# Designing a minibinder against a Spirosoma protein

The target is a Spirosoma protein annotated as a viral A-type inclusion protein, or possibly one domain of it. The site is a mostly helical surface that includes a short loop.

Target sequence: MSTRLGLPVAAVLTACWLTACSDTDRPAVDQAEKDVLSIHDAVMPQMDDLTRAQRQLASRLQTLDSTAETGTASSALRLDEERSQARRLLRDLRVADSLMTHWMAQYRYDTLATLPTDEALRYLDQQKASITDVKNKVNESLDHTRQFLATP

Starting binder, 93 residues: MLREAIERYLDELEERIEDREEILEIIAEFIKLYRKVKDKEEKKEILEDIRDRLEDSDSWVFRSILFHLQRRLAKKEGDSDFEELDEFEDFFR

Predicted starting complex, target first:
């Protein structure tokens, strides 16, 4: 017979447990969101560095352009290589800037709040991969630009 | 109207971005004003305006404030008057 019952009691507890198990998974969503935002917030101070690097490269290009007008044939070739590299690095910095801007604009807090737990965790996993790619682009473009600017 | 006031606060956030105390006051008033909006579609339009301004801005401090503001606005109603604004203060180092 059903001592479990009543319902009940075992059944009631079962229904409550299932509901409680669903609610228990929300701390995992909260932690996953913290992980995503931690990556974003750690990169944000570097974004000012990225803006400054863009200005430094633009200034260096101006200097290289002036020097190229007065150089010899062998210095002209080296200067063309440096100017090409500076332009590529500047483009890479601008791409990293754009990737962070678009990541921030497309991250949807309101959508996250309405998703079932499994879907919320999948969304956050995708966002974590995306912001990690942005971080890598920011770090790589800054590292390469700093190496370039450290060479006279 | 309410929407116009909200847009004015977003403009003020951008204009006053260098004054830490003024910005925190504007953020607090904006959140309070947003919580008064009851129309779901109007709330959605306000969030879209924040996103558009984030994409269009040249200021990383302002972008960060808008990003975290979006997160704060998604949280449960009723907490805005008592919530700490610590997440916004880190941008003024």
């Amino acid at each position: 017979m059903s001592t479990r019952l009543g319902l009940p009691v075992a059944a009631v507890l079962t229904a409550c447990w299932l509901t409680a198990c669903s609610d228990t998974d929300r701390p995992a969503v909260d932690q996953a969101e913290k992980d995503v935002l931690s990556i974003h917030d750690a990169v944000m101070p570097q974004m000012d560095d990225l803006t400054r690097a863009q200005r430094q490269l633009a200034s260096r290009l101006q200097t290289l352009d002036s020097t190229a007008e007065t150089g010899t044939a062998s210095s002209a070739l080296r200067l063309d290589e440096e100017r090409s590299q500076a332009r590529r690095l500047l483009r890479d910095l601008r791409v990293a800037d754009s990737l962070m801007t678009h990541w921030m604009a497309q991250y949807r807090y309101d959508t996250l709040a309405t998703l079932p737990t499994d879907e919320a965790l999948r969304y956050l996993d995708q966002q974590k991969a995306s912001i990690t790619d942005v971080k890598n682009k920011v770090n790589e473009s800054l590292d390469h630009t700093r190496q370039f600017l450290a060479t006279p | 109207m309410l929407r116009e006031a909200i847009e004015r606060y977003l403009d003020e956030l951008e204009e006053r971005i260098e004054d830490r105390e003024e910005i925190l006051e504007i953020i607090a008033e904006f959140i309070k004003l947003y919580r008064k909006v009851k129309d779901k579609e109007e709330k959605k339009e306000i969030l879209e305006d924040i996103r558009d301004r984030l994409e269009d801005s040249d200021s990383w401090v302002f972008r960060s404030i808008l990003f975290h503001l979006q997160r704060r606005l998604a949280k449960k109603e009723g907490d805005s008057d008592f919530e700490e604004l610590d997440e916004f203060e880190d941008f003024f180092r």

The starting binder meets the site with helices 3 and 4, which face target residues including Leu37, Met44, Thr101, Met104, Ala105 and Tyr109. All structures and outcomes here are model predictions, and experiments might show something different. Each variant mutates the binder and is compared with the parent, the best design so far.

## F67A+R71Q

Problem: What happens when two helix 4 side chains are shortened by F67A+R71Q?

Solution: The variant ranks far worse and cannot be placed reliably on the target. In the parent, Phe67 nestles among the target's Leu37, His40, Trp103, Met104, Tyr107 and Tyr109, while Arg71 forms a salt bridge with target Glu33. Alanine probably leaves that largely hydrophobic pocket empty, though the lost charge may also matter.

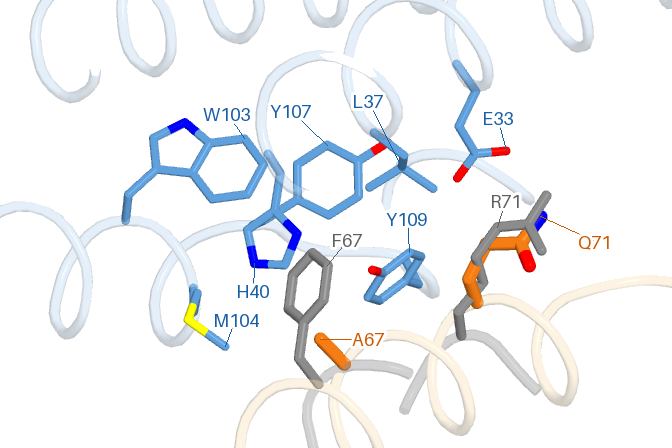
F67A+R71Q near target Glu33, Leu37, Trp103 and Tyr109, with old side chains gray, new ones orange and target residues blue. These views use one predicted model apiece and draw its polar contacts as dashes; the discussion ignores those that don't recur across predictions.

## E55V+Q70K

Problem: How does the binder fare with E55V in helix 3 and Q70K in helix 4?

Solution: The modelled interaction gets weaker. Val55 gives up Glu55's contact with target Ala105, while Lys70 still lies against target Tyr109. The binder shifts, gaining hydrogen bonds elsewhere but losing Arg63's links to target Asp97 and Thr101, a plausible cost.

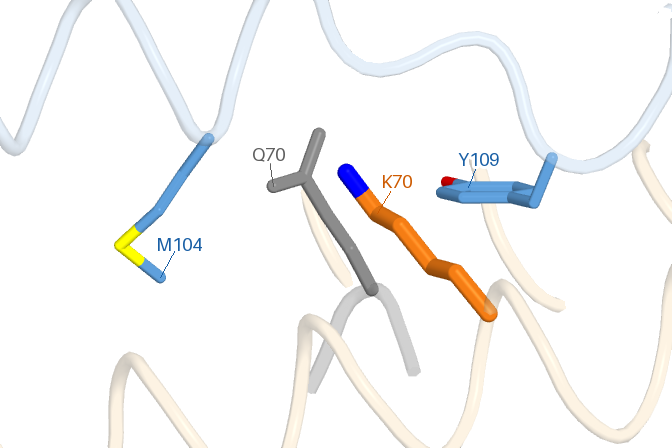
Q70K beside target Met104 and Tyr109.

## S64L+F67G

Problem: What follows from redistributing bulk along helix 4 with S64L+F67G?

Solution: The ranking is far worse, and the binder's position becomes uncertain. Ser64 only grazes target Met44 and Met104, so the larger loss is probably Phe67's ring. Glycine fills none of its pocket and also tends to destabilize helices.

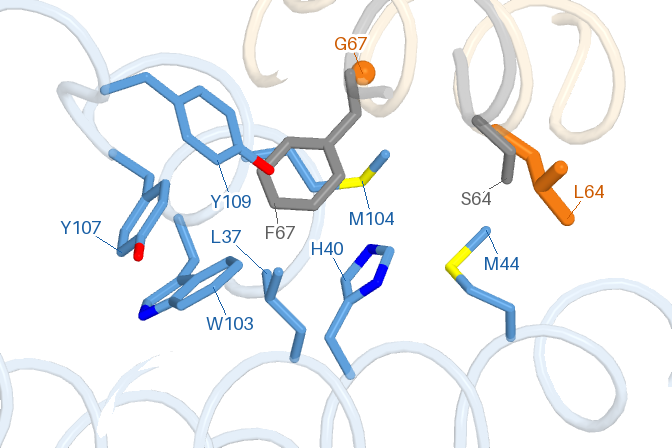
S64L+F67G laid onto the parent's pose, near target Met44, Trp103 and Met104.

## S64A+Q70S

Problem: Does S64A+Q70S, placing two small residues in helix 4, make a difference?

Solution: The variant ranks about the same, so the parent stays. Ala64 brushes target Met44 and Met104 as serine does, and Ser70 loses touch with target Tyr109. Neither original side chain appears to contribute much.

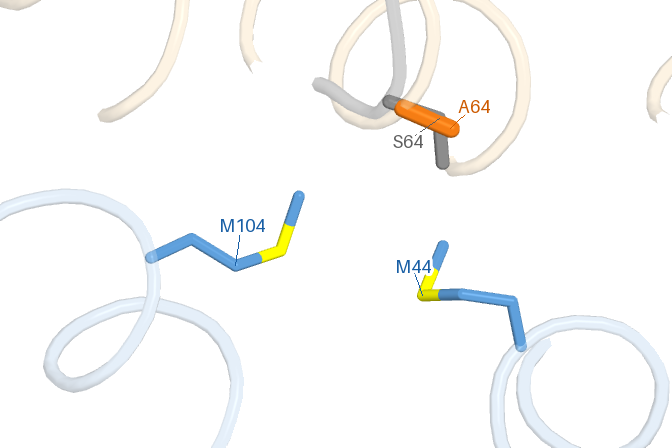
S64A beside target Met44 and Met104.

## R63H+F67V

Problem: What does R63H+F67V do on helix 4?

Solution: It ranks far worse, with no trustworthy placement. Histidine is shorter and usually uncharged, a poor match for Arg63's bonds to target Asp97 and Thr101. Valine is hydrophobic but probably too small for Phe67's pocket. Either change could be responsible.

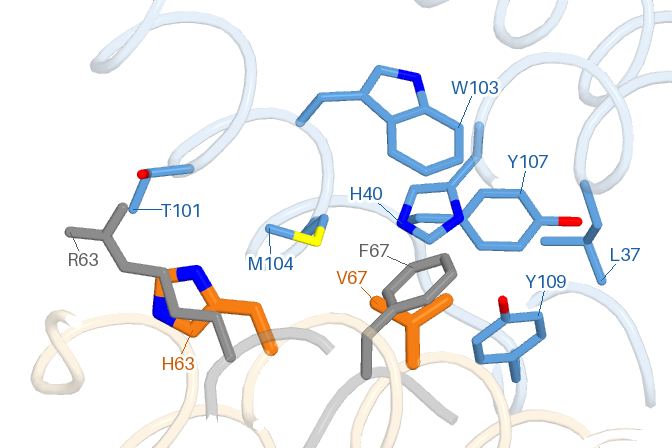
R63H+F67V near target Thr101, Trp103, Met104 and Tyr107.

## L47R+E55D

Problem: How does helix 3 respond to L47R+E55D?

Solution: The modelled interaction gets stronger, and this variant becomes the parent. Leu47 only skims target Asp110, so arginine puts a positive charge near an acid. Yet neither new residue holds a consistent contact here, and Arg63 loses its salt bridge to target Asp97. The contacts leave the gain unexplained.

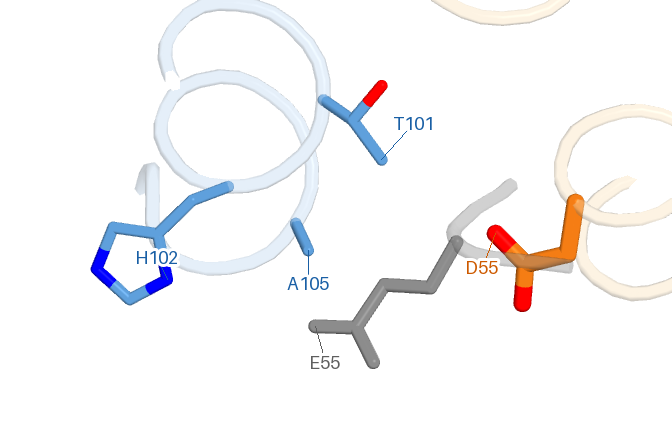
E55D near target Thr101, His102 and Ala105.

## R63K+Q70L

Problem: What comes of R63K+Q70L in helix 4?

Solution: This variant ranks better and is carried forward. Lys63 keeps the hydrogen bond to target Thr101. Leu70 gives up glutamine's hydrogen bond to target Tyr109 but offers its ring a hydrophobic partner. Binder Arg47 and Glu48 now form salt bridges with target Asp110 and Arg108, respectively, apparently helping offset lost links to target Glu33 and Asp41. Neither mutation can be credited alone.

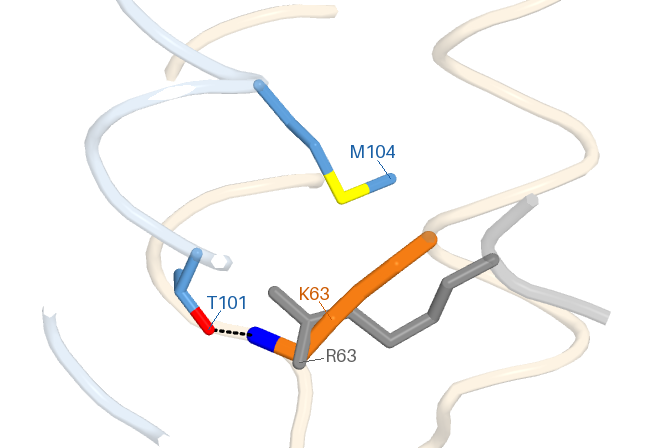
R63K beside target Thr101 and Met104.

## R47K+L70K

Problem: What is the effect of two lysines, R47K+L70K, one on each contacting helix?

Solution: The modelled interaction gets much weaker. Lys47 does not keep arginine's salt bridge to target Asp110, although Lys70 remains against target Tyr109. The binder shifts and also loses its bridge to target Arg108. Positive charge alone may not suffice at 47, but Lys70 could equally be the cause.

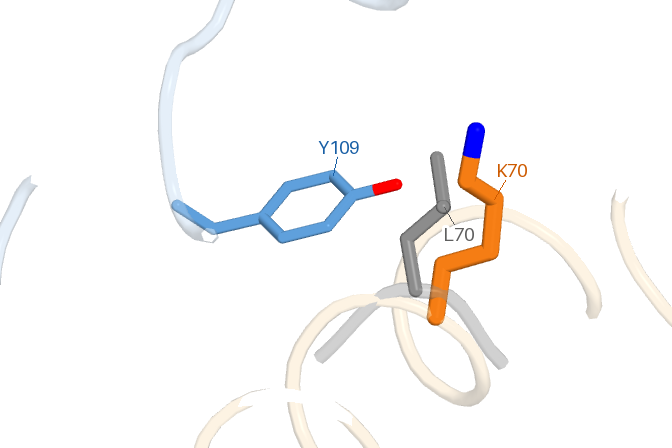
L70K beside target Tyr109.

## K63N+A74L

Problem: Where does K63N+A74L, also in helix 4, leave the design?

Solution: It ranks far worse. The shorter Asn63 loses the hydrogen bond to target Thr101. Leu74 extends beyond alanine's contact with target Tyr109 to reach Asp110, whose salt bridges with binder Arg47 and Arg51 disappear. A greasy side chain may be crowding those charged partners.

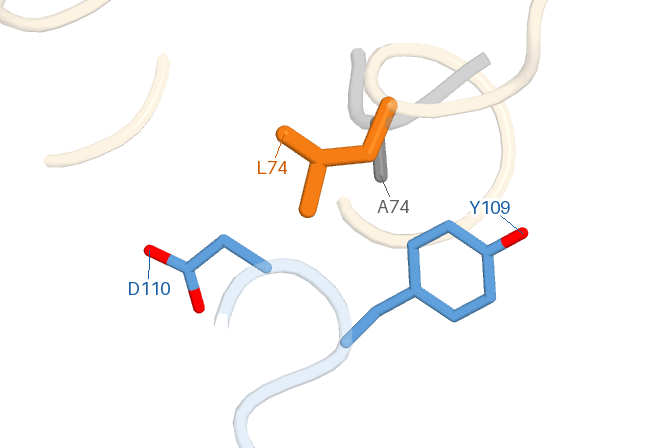
A74L beside target Tyr109 and Asp110.

## L70Y+A74R

Problem: What do the larger, more polar helix 4 residues of L70Y+A74R bring?

Solution: The result is a far worse ranking. Both stay against target Tyr109, and both engage target Asp110, Tyr70 by a hydrogen bond and Arg74 by a salt bridge. However, the binder shifts, and Arg47 and Glu48 lose their bridges. The new bonds seem to displace a better arrangement.

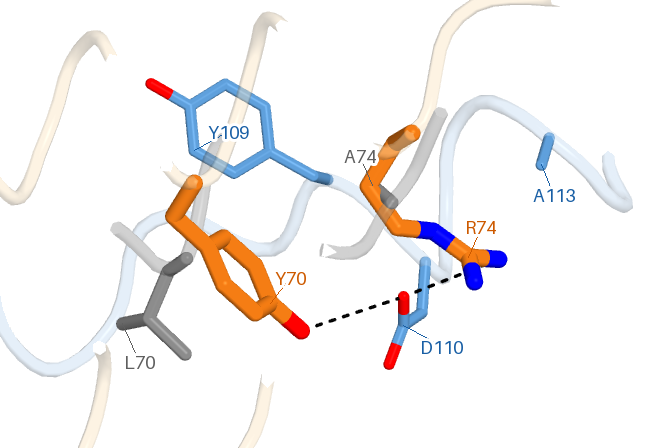
L70Y+A74R near target Tyr109, Asp110 and Ala113.

## L54I+L70K

Problem: How does replacing a leucine on each contacting helix, L54I+L70K, turn out?

Solution: The modelled interaction is much weaker. Ile54 keeps leucine's contacts with target Met104 and Ala105, and Lys70 adds hydrogen bonds to the target backbone, but salt bridges to target Arg108 and Asp110 vanish. Every variant with Lys70 has fallen behind, suggesting a poor fit, though it is never tested alone.

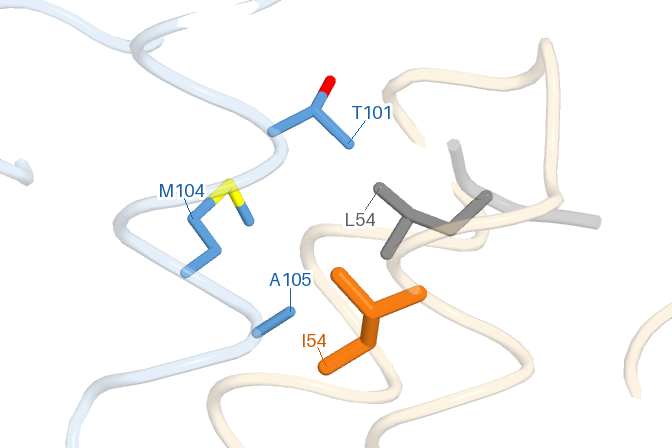
L54I near target Thr101, Met104 and Ala105.

## L54E+F67Y

Problem: What if L54E+F67Y adds polarity to helices 3 and 4?

Solution: The variant ranks far worse, and no dependable complex emerges. Glu54 puts a charge where leucine covers target Met104 and Ala105, while Tyr67 adds a hydroxyl that the pocket may not accommodate. Burying unpaired polar groups is costly, so either could be at fault.

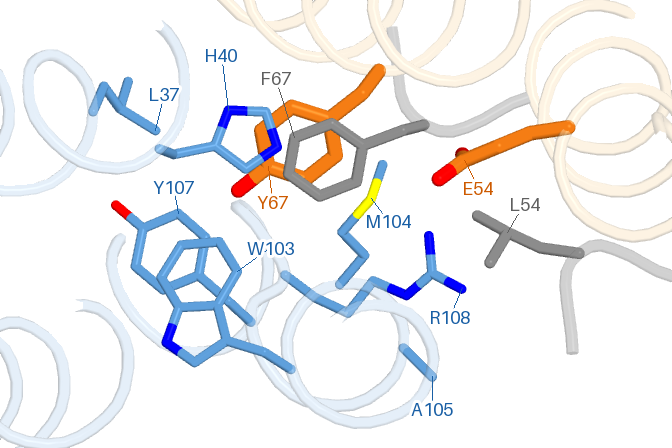
L54E+F67Y near target Trp103, Met104, Ala105 and Tyr107.

## L54W+K63T

Problem: What results from L54W+K63T, enlarging a helix 3 residue and shortening one in helix 4?

Solution: The ranking is far worse. The binder adopts a different pose in which neither new residue reliably meets the target. Tryptophan may be too bulky for Leu54's place against target Met104 and Ala105, and threonine too short to reach target Thr101.

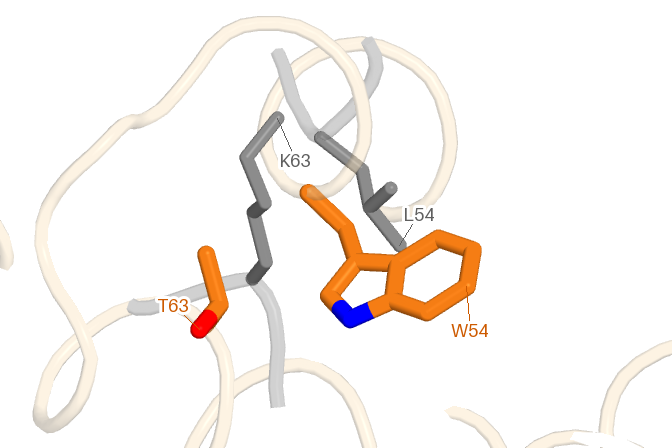
L54W+K63T, with the old binder laid onto the new pose and no target residue close enough to draw.

## K63L+R71E

Problem: How does changing two helix 4 charges with K63L+R71E play out?

Solution: This variant ranks far worse and has no well-defined position. Leu63 cannot make lysine's hydrogen bond to target Thr101. Glu71 replaces an arginine resting on target Tyr109 and may be repelled by target Glu33.

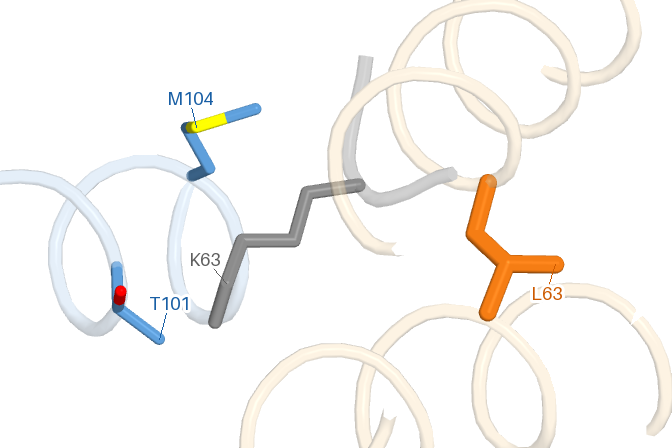
K63L laid onto the parent's pose, beside target Thr101 and Met104.

## D55A+F92H

Problem: What happens with D55A in helix 3 and F92H in the binder's tail?

Solution: The modelled interaction gets stronger, making this the new parent. In the outgoing parent, Asp55 has settled against target Ala105 and hydrogen-bonds to His102, whereas Ala55 only grazes Thr101 and Ala105. Position 92 has no lasting target contact either way. Binder Trp60 gains a hydrogen bond to target Asp97, which may help, but which mutation drives the gain is unclear.

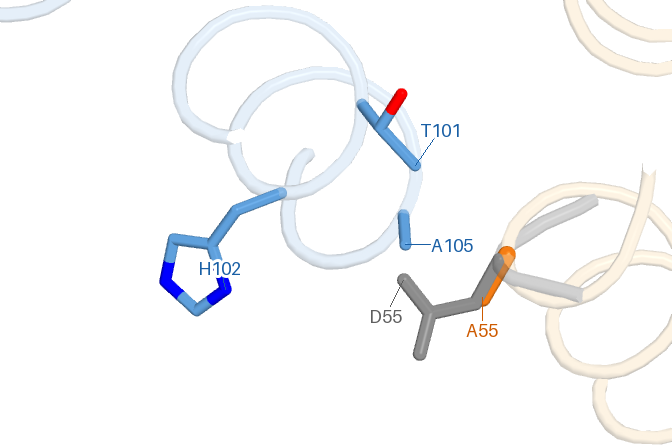
D55A near target Thr101, His102 and Ala105.

## A5E+S64F

Problem: What does A5E in helix 1 do together with S64F in helix 4?

Solution: The ranking is essentially unchanged, and the parent is kept. Position 5 lies outside the interface. Phe64 makes fuller contact than serine, against target Asp41 and Met44, but Trp60 loses its bond to target Asp97. The effects may cancel.

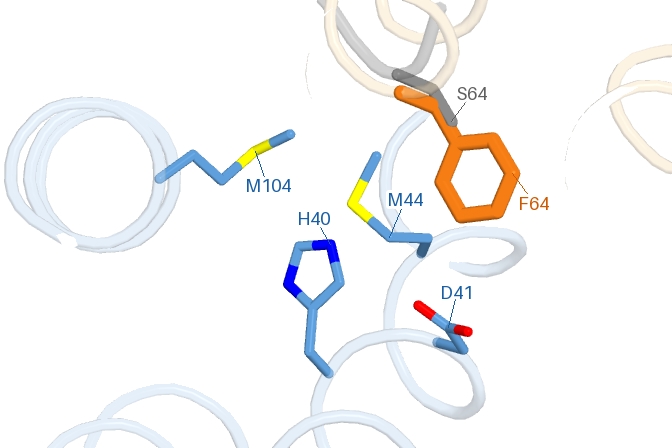
S64F near target His40, Asp41, Met44 and Met104.

## What this target wants from a binder

The best design carries L47R+E55A+R63K+Q70L+F92H relative to the start. It ranks far better than the starting binder, and its interface is predicted with confidence.

Final sequence: MLREAIERYLDELEERIEDREEILEIIAEFIKLYRKVKDKEEKKEIREDIRDRLADSDSWVFKSILFHLLRRLAKKEGDSDFEELDEFEDFHR

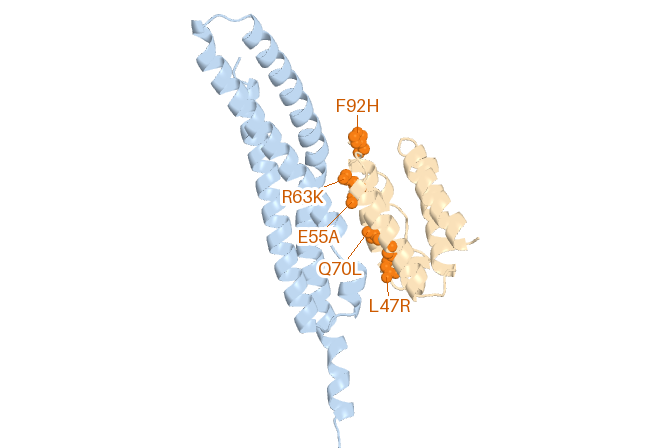
The whole final complex, with the target pale blue, the binder pale orange and side chains that differ from the start as orange spheres.

The predictions favor a hydrophobic center, with binder Phe67 in the pocket around target Trp103 and Leu54 over target Met104 and Ala105. Binder Trp60, never mutated, covers target Met44, Met47 and Met100 and hydrogen-bonds to Thr51 and Asp97. Around target Tyr109, the favored binder residues are Leu70, Arg71 and a small Ala74.

At the edges, the predictions favor binder arginines at 47 and 51 pairing with target Asp110, and a long hydrogen-bond donor at 63 reaching target Thr101. Alanine suits 55, while 64 tolerates small or large side chains.

Although mutations are only tested in pairs, the predictions argue against replacing Phe67 or Leu54, shortening 63, putting lysine at 70 or enlarging 74. Added contacts are also best avoided when they cost the existing salt bridges to target Arg108 and Asp110.